Picture a single proline in a protein's C-terminal tail, with a nanobody's aromatic side chains gathered around its ring. That proline belonged to our target, a GntR family transcriptional regulator from Phytoactinopolyspora, and the site ran from the tail across the neighbouring helices and loops. All the structures and binding outcomes here came from computation, and none was measured.

The target sequence: MVIPKFDPHADEPGYLYMKLADHVASYIETGDLVPGSRLPGEEEFAAQHDVSVGTVRRATDELRERGLVVTLPAKGTYIVNPDRKPSATREPTSREP

The starting nanobody: QVQLQESGGGLEQAGDSLRLSCAASGLSVRLYAMGWFRQAPGKEREFVAYIRALGGGTYYTNSVKGRFTISRDNAKNTVYLQMNSLKPEDTAVYYCARLRVGDDDTFVLYADYWGQGTQVTVSS

Residues were numbered sequentially along each chain, without an antibody scheme. The proline was the target's Pro92, surrounded by the binder's Phe37, Phe47, Tyr50, Leu99 and Leu109. The binder's CDR3 made backbone hydrogen bonds with target Thr93 and Glu65, and salt bridges with target Glu62, Arg64 and Glu65. CDR1 met target Glu29 and Arg66, while CDR2 covered a hydrophobic patch around target Ile28 and Leu68.

We began with Leu54Val in CDR2, and predicted affinity fell sharply. The leucine had rested against the target's Ala25, Ile28, Glu29 and Leu68. With valine, the model found no reliable way to place the binder. Valine is shorter and branches closer to the backbone, so in this version of the loop it may have covered too little of the patch. Leucine stayed.

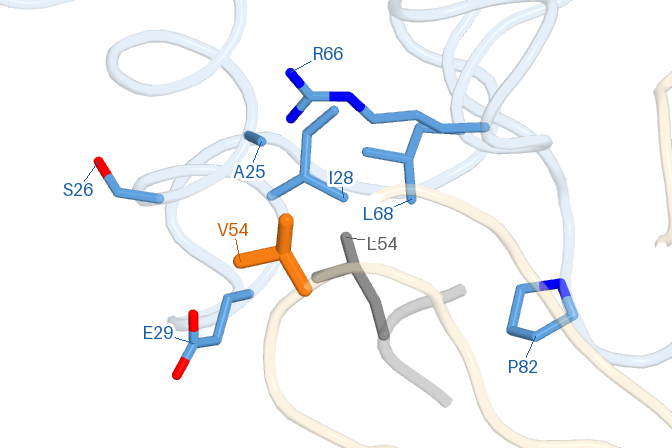
Leu54Val, with the old side chain in gray, the new one in orange and target residues in blue, including Ala25, Ile28, Glu29 and Leu68. The close-ups each come from a single predicted structure, whose polar contacts are dashed; the description keeps to bonds found in a majority of the models.

Arg100Lys, in CDR3, scored far below the starting design. The arginine had formed salt bridges with target Glu62 and Glu65, and the lysine variant gave no dependable binding geometry. Since both side chains are positive, charge alone was apparently insufficient. Arginine's broad guanidinium group may have spanned the glutamates in a way that lysine's amine could not.

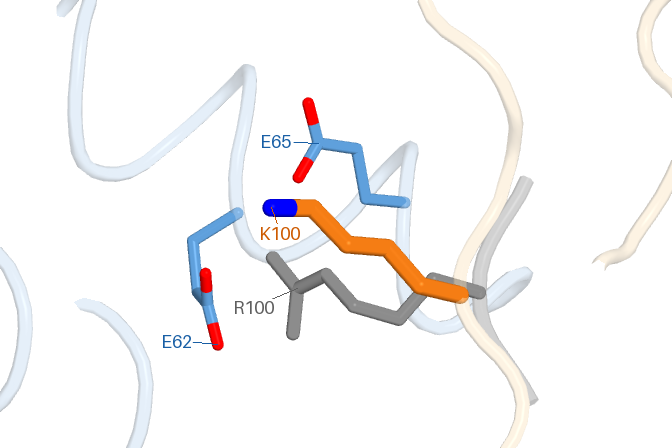
Arg100Lys, laid onto the earlier design's pose, beside target Glu62 and Glu65.

Next came Leu31Tyr/Arg52Glu/Leu54Val/Gly55Phe, across CDR1 and CDR2, which outperformed the start in silico by a wide margin. The binder's Leu31 had only grazed the target, whereas tyrosine lay along the helix at target Asp22, Ala25 and Ser26. Binder Phe55 reached target Ile28, Leu68 and Pro82, where glycine had made no lasting contact. Binder Glu52 gave up the arginine's contact with target Pro82. The pose shifted, and the binder's Tyr32 gained a hydrogen bond to target Arg66.

Notice that the binder's Val54, so costly alone, now sat against target Ile28, Glu29 and Leu68. Perhaps the neighbouring phenylalanine supplied the missing hydrophobic bulk, although no single substitution could be given the credit. All four were carried forward in the best design so far.

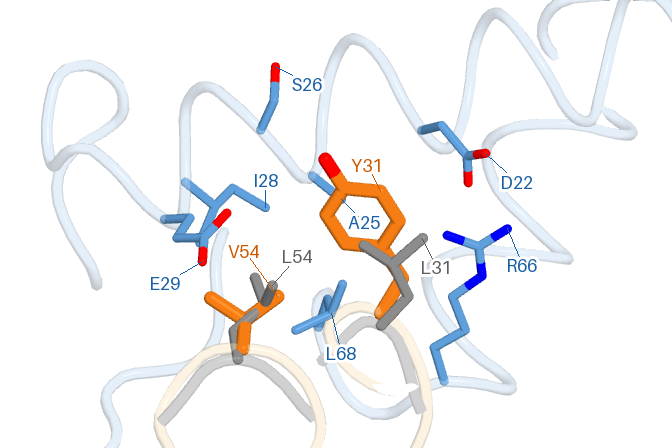
Leu54Val and Leu31Tyr with target Asp22, Ala25, Ser26, Ile28, Glu29 and Leu68.

On that background, Tyr32His/Ala53Ser/Leu109Met/Tyr110Phe was much less likely to bind, by the model. In CDR1, histidine still leaned on target Arg66 but lacked the tyrosine's hydrogen bonds to it and to target Glu62. In CDR2, serine traded a nonpolar contact with target Leu68 for a hydrogen bond to the Arg66 backbone. The substituted CDR3 residues held on to the tail, with phenylalanine adding target Glu96 and Pro97. That made the first two substitutions the likelier culprits, but the pose also moved and the cause was not isolated.

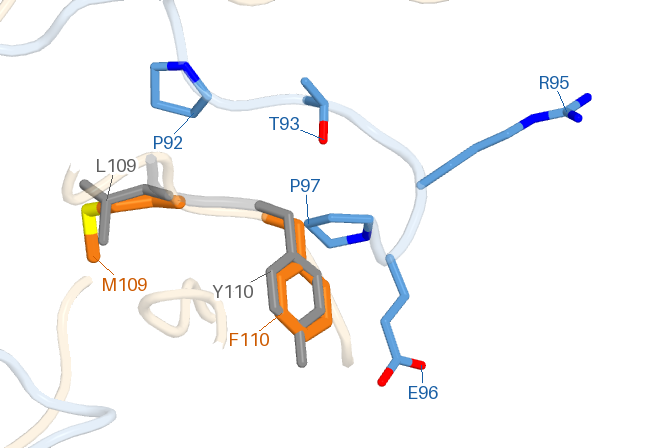
Tyr110Phe and Leu109Met along target Pro92, Thr93, Arg95, Glu96 and Pro97.

Tyr59Ile, in CDR2, scored below the best design so far. The tyrosine had touched target Pro86 in the starting complex, but by now it had no consistent partner, and isoleucine found none either. The contacts did not explain this loss.

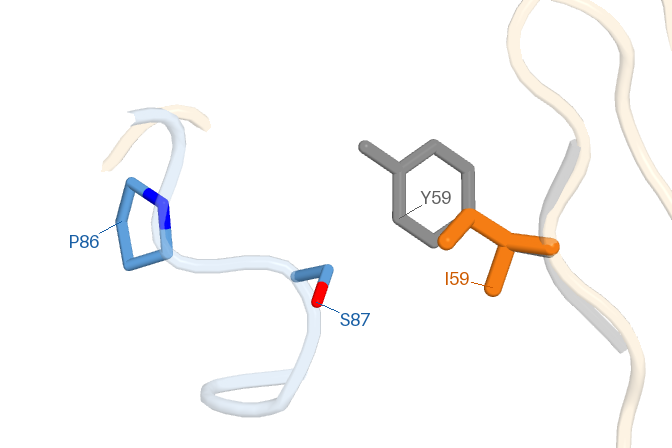
Tyr59Ile with target Pro86 and Ser87.

With Tyr32Asn/Phe55Arg/Tyr59Arg/Arg100Gln, spread over all three CDRs, predicted affinity dropped steeply. The modelled complex was too uncertain to read, so we could only consider what had been removed. Gone were the tyrosine that hydrogen-bonded to target Glu62 and Arg66, the phenylalanine on the hydrophobic patch, and the arginine that paired with target Glu62 and Glu65. Any of these losses could have mattered.

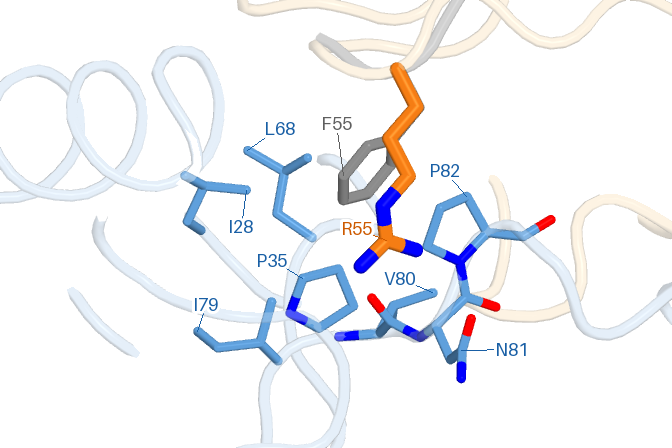
Phe55Arg, laid onto the earlier design's pose, among target Ile28, Pro35, Leu68 and Pro82.

The CDR2 variant Ala53Val was expected to be a far weaker binder. Alanine's methyl group had sat against target Leu68, and with valine the model could not settle on a pose. Valine is also nonpolar, so the likely problem was room: a branched side chain may not have fitted so close to the target.

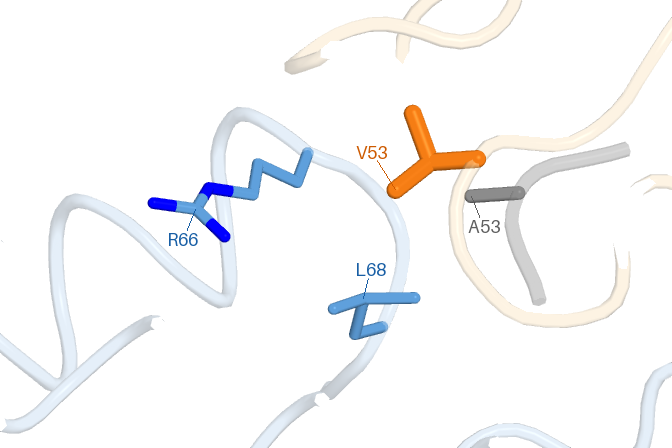
Ala53Val next to target Arg66 and Leu68.

Thr106Ala, in CDR3, left predicted affinity essentially unchanged. The threonine had merely brushed target Ala88, and alanine made no persistent contact, although the binder's adjacent Phe107 came to rest on target Pro86. The threonine side chain seemed to contribute little, and the substitution was not kept.

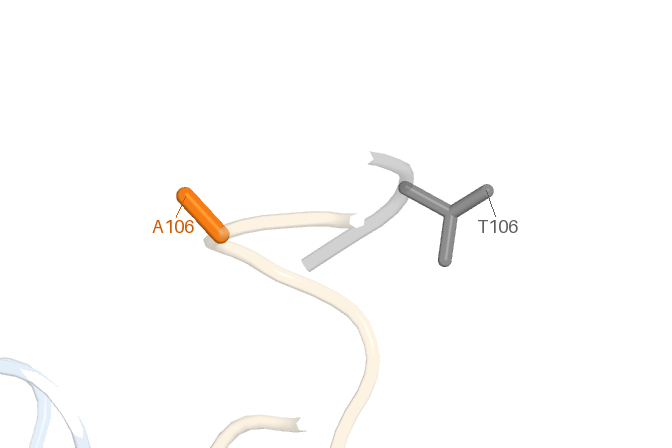
Thr106Ala, with the old binder laid onto the new pose and no target residue near enough to be drawn.

Ala33Tyr, in CDR1, made the nanobody more likely to bind, by the model. Alanine had scarcely reached target Arg66, whereas tyrosine packed against it. An aromatic ring offers a broad surface for arginine's flat, charged end and its aliphatic stem, which plausibly explained the gain. Elsewhere, binder Phe55 exchanged target Leu68 for Pro35, binder Phe107 picked up target Pro86, and binder Tyr32 lost its hydrogen bond to target Glu62. This became the best design so far.

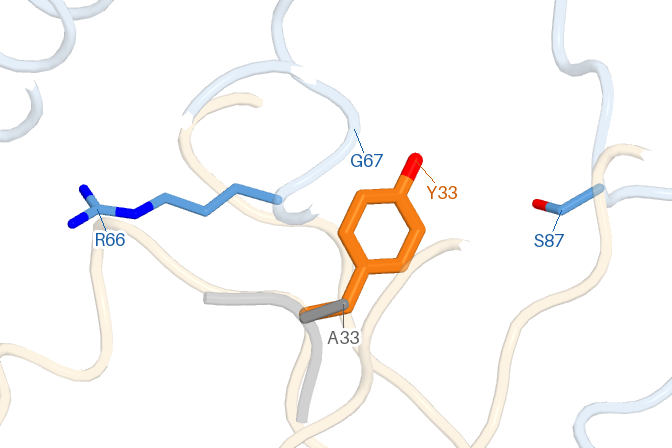
Ala33Tyr with target Arg66, Gly67 and Ser87.

Against that design, Arg30Asn/Tyr33Lys/Tyr50Arg/Val101Thr underperformed badly in silico. In CDR1, asparagine reduced a salt bridge with target Glu29 to a hydrogen bond, and lysine put a positive side chain against target Arg66. In CDR2, arginine lost the tyrosine's hold on target Pro92. The threonine in CDR3 preserved valine's contacts with target Glu65, though the nearby salt bridge from binder Asp103 to target Arg64 disappeared. New hydrogen bonds elsewhere apparently did not make up for these changes.

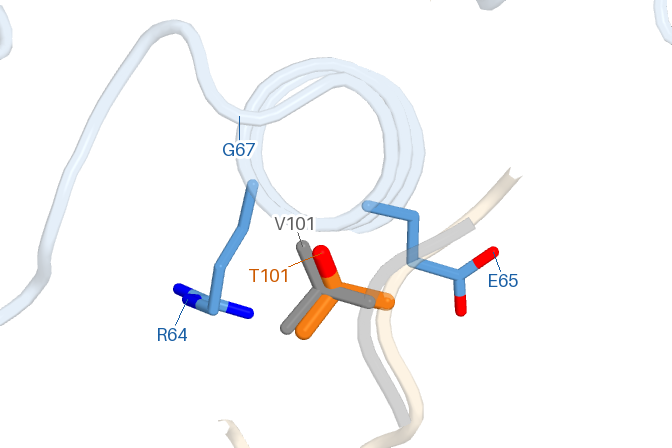
Val101Thr beside target Arg64, Glu65 and Gly67.

Predicted affinity fell with Tyr32Trp, in CDR1. The larger ring spread over target Glu62, Glu65 and Arg66, but the hydrogen bond to Arg66 was lost, as was the salt bridge from binder Arg100 to target Glu62. On this charged stretch of helix, extra packing seemed a poor exchange for well-placed polar interactions.

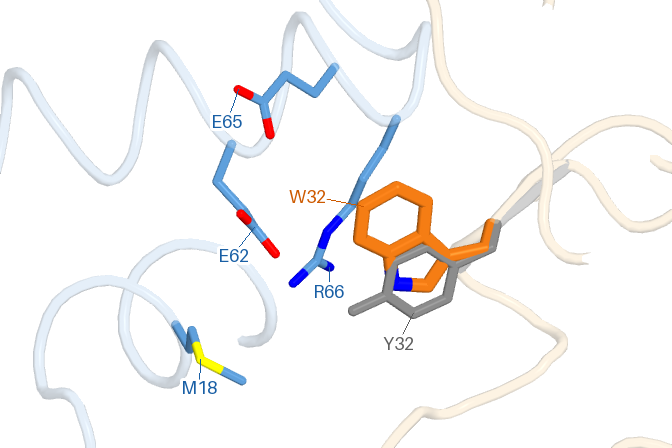
Tyr32Trp with target Met18, Glu62, Glu65 and Arg66.

Tyr33Thr/Asp103Pro/Asp104Thr/Tyr110Ser was expected to be a weaker binder than the best design so far. The threonine in CDR1 hardly reached target Arg66. In CDR3, proline removed the salt bridge to target Arg64, though it also removed a negative charge near target Glu65 and Glu96. Binder Thr104 only skimmed target Arg64, and binder Ser110 kept target Glu96 and Pro97 but let go of Arg95. The smaller side chains and the missing salt bridge may have shared responsibility.

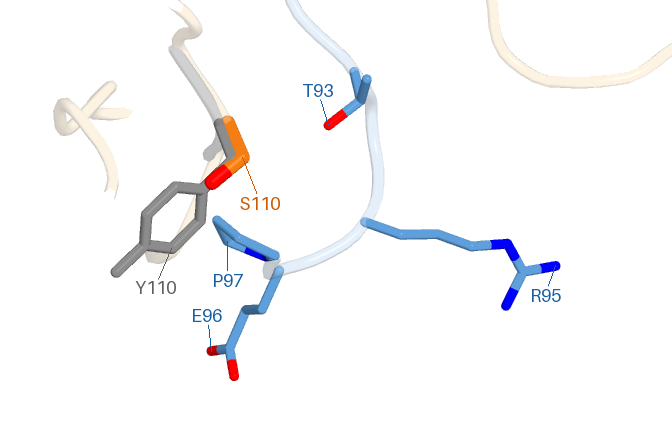
Tyr110Ser along target Thr93, Arg95, Glu96 and Pro97.

Then came Tyr31Leu/Gly57Asn/Thr106Tyr/Ala111Pro, which scored far below the best design so far. The leucine in CDR1 retained target Asp22 but lost Ala25 and Ser26. In CDR3, proline touched target Ser94, but alanine's backbone hydrogen bond with target Thr93 was gone, consistent with proline having no amide hydrogen to donate. Binder Tyr106 found target Val70, and Asn57 in CDR2 lightly touched target Pro82, evidently without compensating.

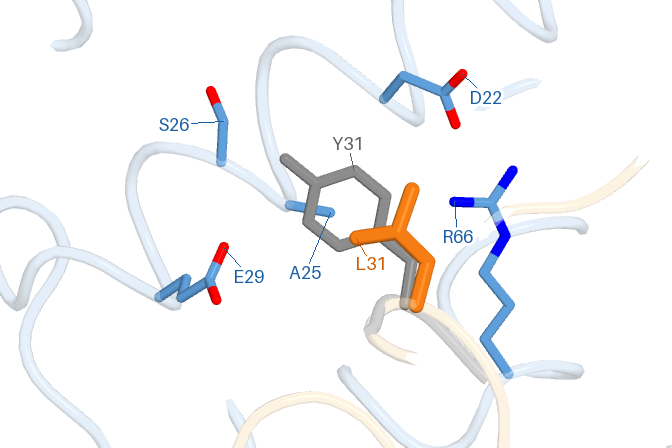
Tyr31Leu with target Asp22, Ala25, Ser26, Glu29 and Arg66.

By the model, Tyr31Leu/Tyr33Glu/Phe107Tyr/Tyr110Gly was far less likely to bind. No trustworthy pose emerged. The variant had shed the CDR1 rings lying on the target's Asp22 helix and on its Arg66, along with the CDR3 ring covering target Arg95 to Pro97. It had also added a hydroxyl to the ring on target Pro86. A glutamate might seem a natural partner for an arginine, but it did not rescue this combination.

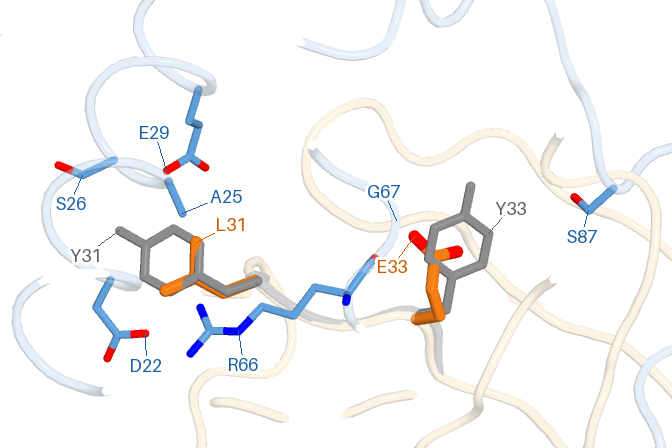
Tyr31Leu and Tyr33Glu, laid onto the earlier design's pose, with target Asp22, Ala25, Ser26 and Arg66.

Leu99Ile, in CDR3, scored about level with the best design so far. Both isomers lay against target Pro92, suggesting that either shape supplied the nonpolar surface needed. A new hydrogen bond from binder Tyr110 to target Glu96 brought no clear advantage, and leucine was retained.

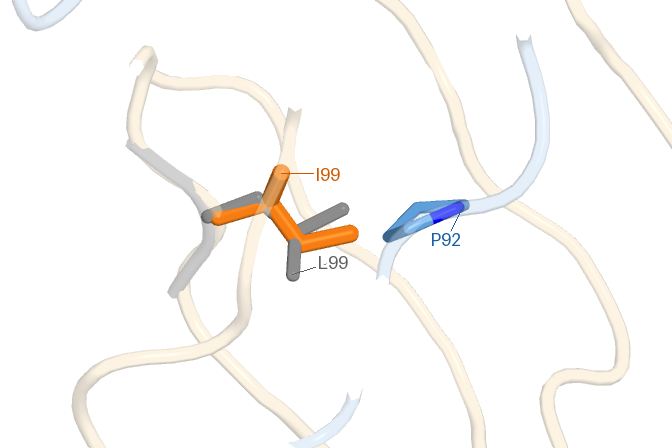
Leu99Ile beside target Pro92.

With Leu109Phe, also in CDR3, predicted affinity held steady. Phenylalanine preserved the packing on target Pro92 and the backbone hydrogen bond with target Thr93. It also reached target Gly67, while binder Phe107 added target Val80 and Lys85. The position apparently had room for a ring without needing one, and the substitution was not carried forward.

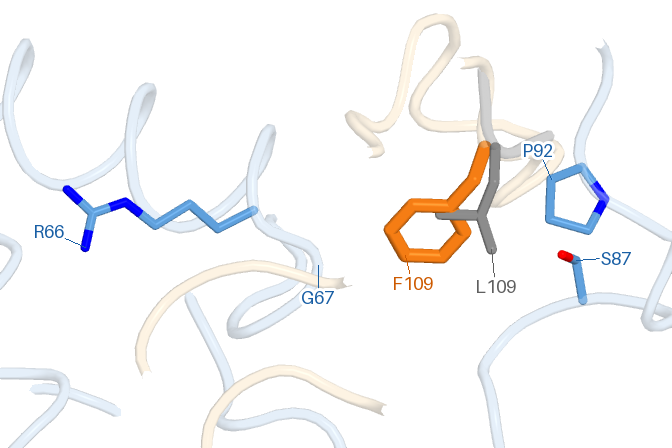
Leu109Phe with target Arg66, Gly67, Ser87 and Pro92.

The best design overall therefore carried Leu31Tyr/Ala33Tyr/Arg52Glu/Leu54Val/Gly55Phe. It was expected to be a much stronger binder than the starting nanobody, and its interface was modelled with confidence.

Its sequence: QVQLQESGGGLEQAGDSLRLSCAASGLSVRYYYMGWFRQAPGKEREFVAYIEAVFGGTYYTNSVKGRFTISRDNAKNTVYLQMNSLKPEDTAVYYCARLRVGDDDTFVLYADYWGQGTQVTVSS

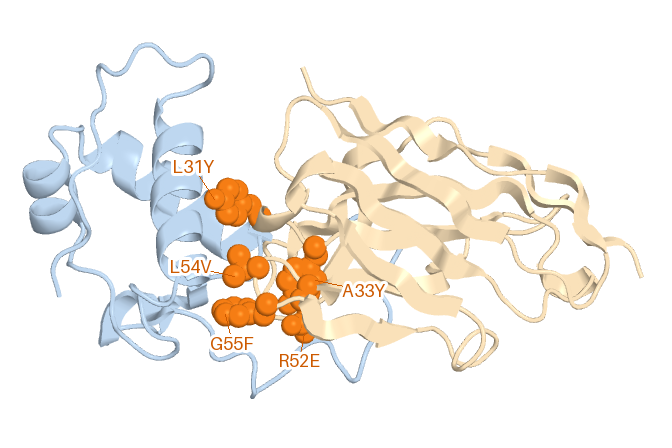
The whole final complex, with the target in pale blue, the binder in pale orange and the side chains that differ from the start as orange spheres.

So what did this target want from a binder? The predictions favored a row of tyrosines in CDR1: Tyr31 along the target's Asp22 to Ser26, Tyr32 hydrogen-bonded to target Arg66, and Tyr33 packed against that same arginine. In CDR2, they favored nonpolar cover for target Ile28, Leu68 and Pro82, with a small Ala53 followed by Val54 and Phe55. The support for binder Tyr31, Val54 and Phe55 came only from combined substitutions. In CDR3, the preferred design paired Arg100 with target Glu62 and Glu65, and Asp103 with target Arg64. Around target Pro92 it kept aromatic and aliphatic side chains, with some freedom of shape at binder positions 99 and 109, and it kept the backbone bonds to target Thr93.

The predictions argued against enlarging binder residues 32 or 53, putting lysine at 100 or isoleucine at 59, and shortening Leu54 on its own. More tentatively, they disfavored charged side chains at binder positions 33, 50 and 55, and proline at 111. Above all, they favored adding aromatic surface where the binder had scarcely reached the target's helices and hydrophobic patch, while leaving its salt bridges and backbone hydrogen bonds in place.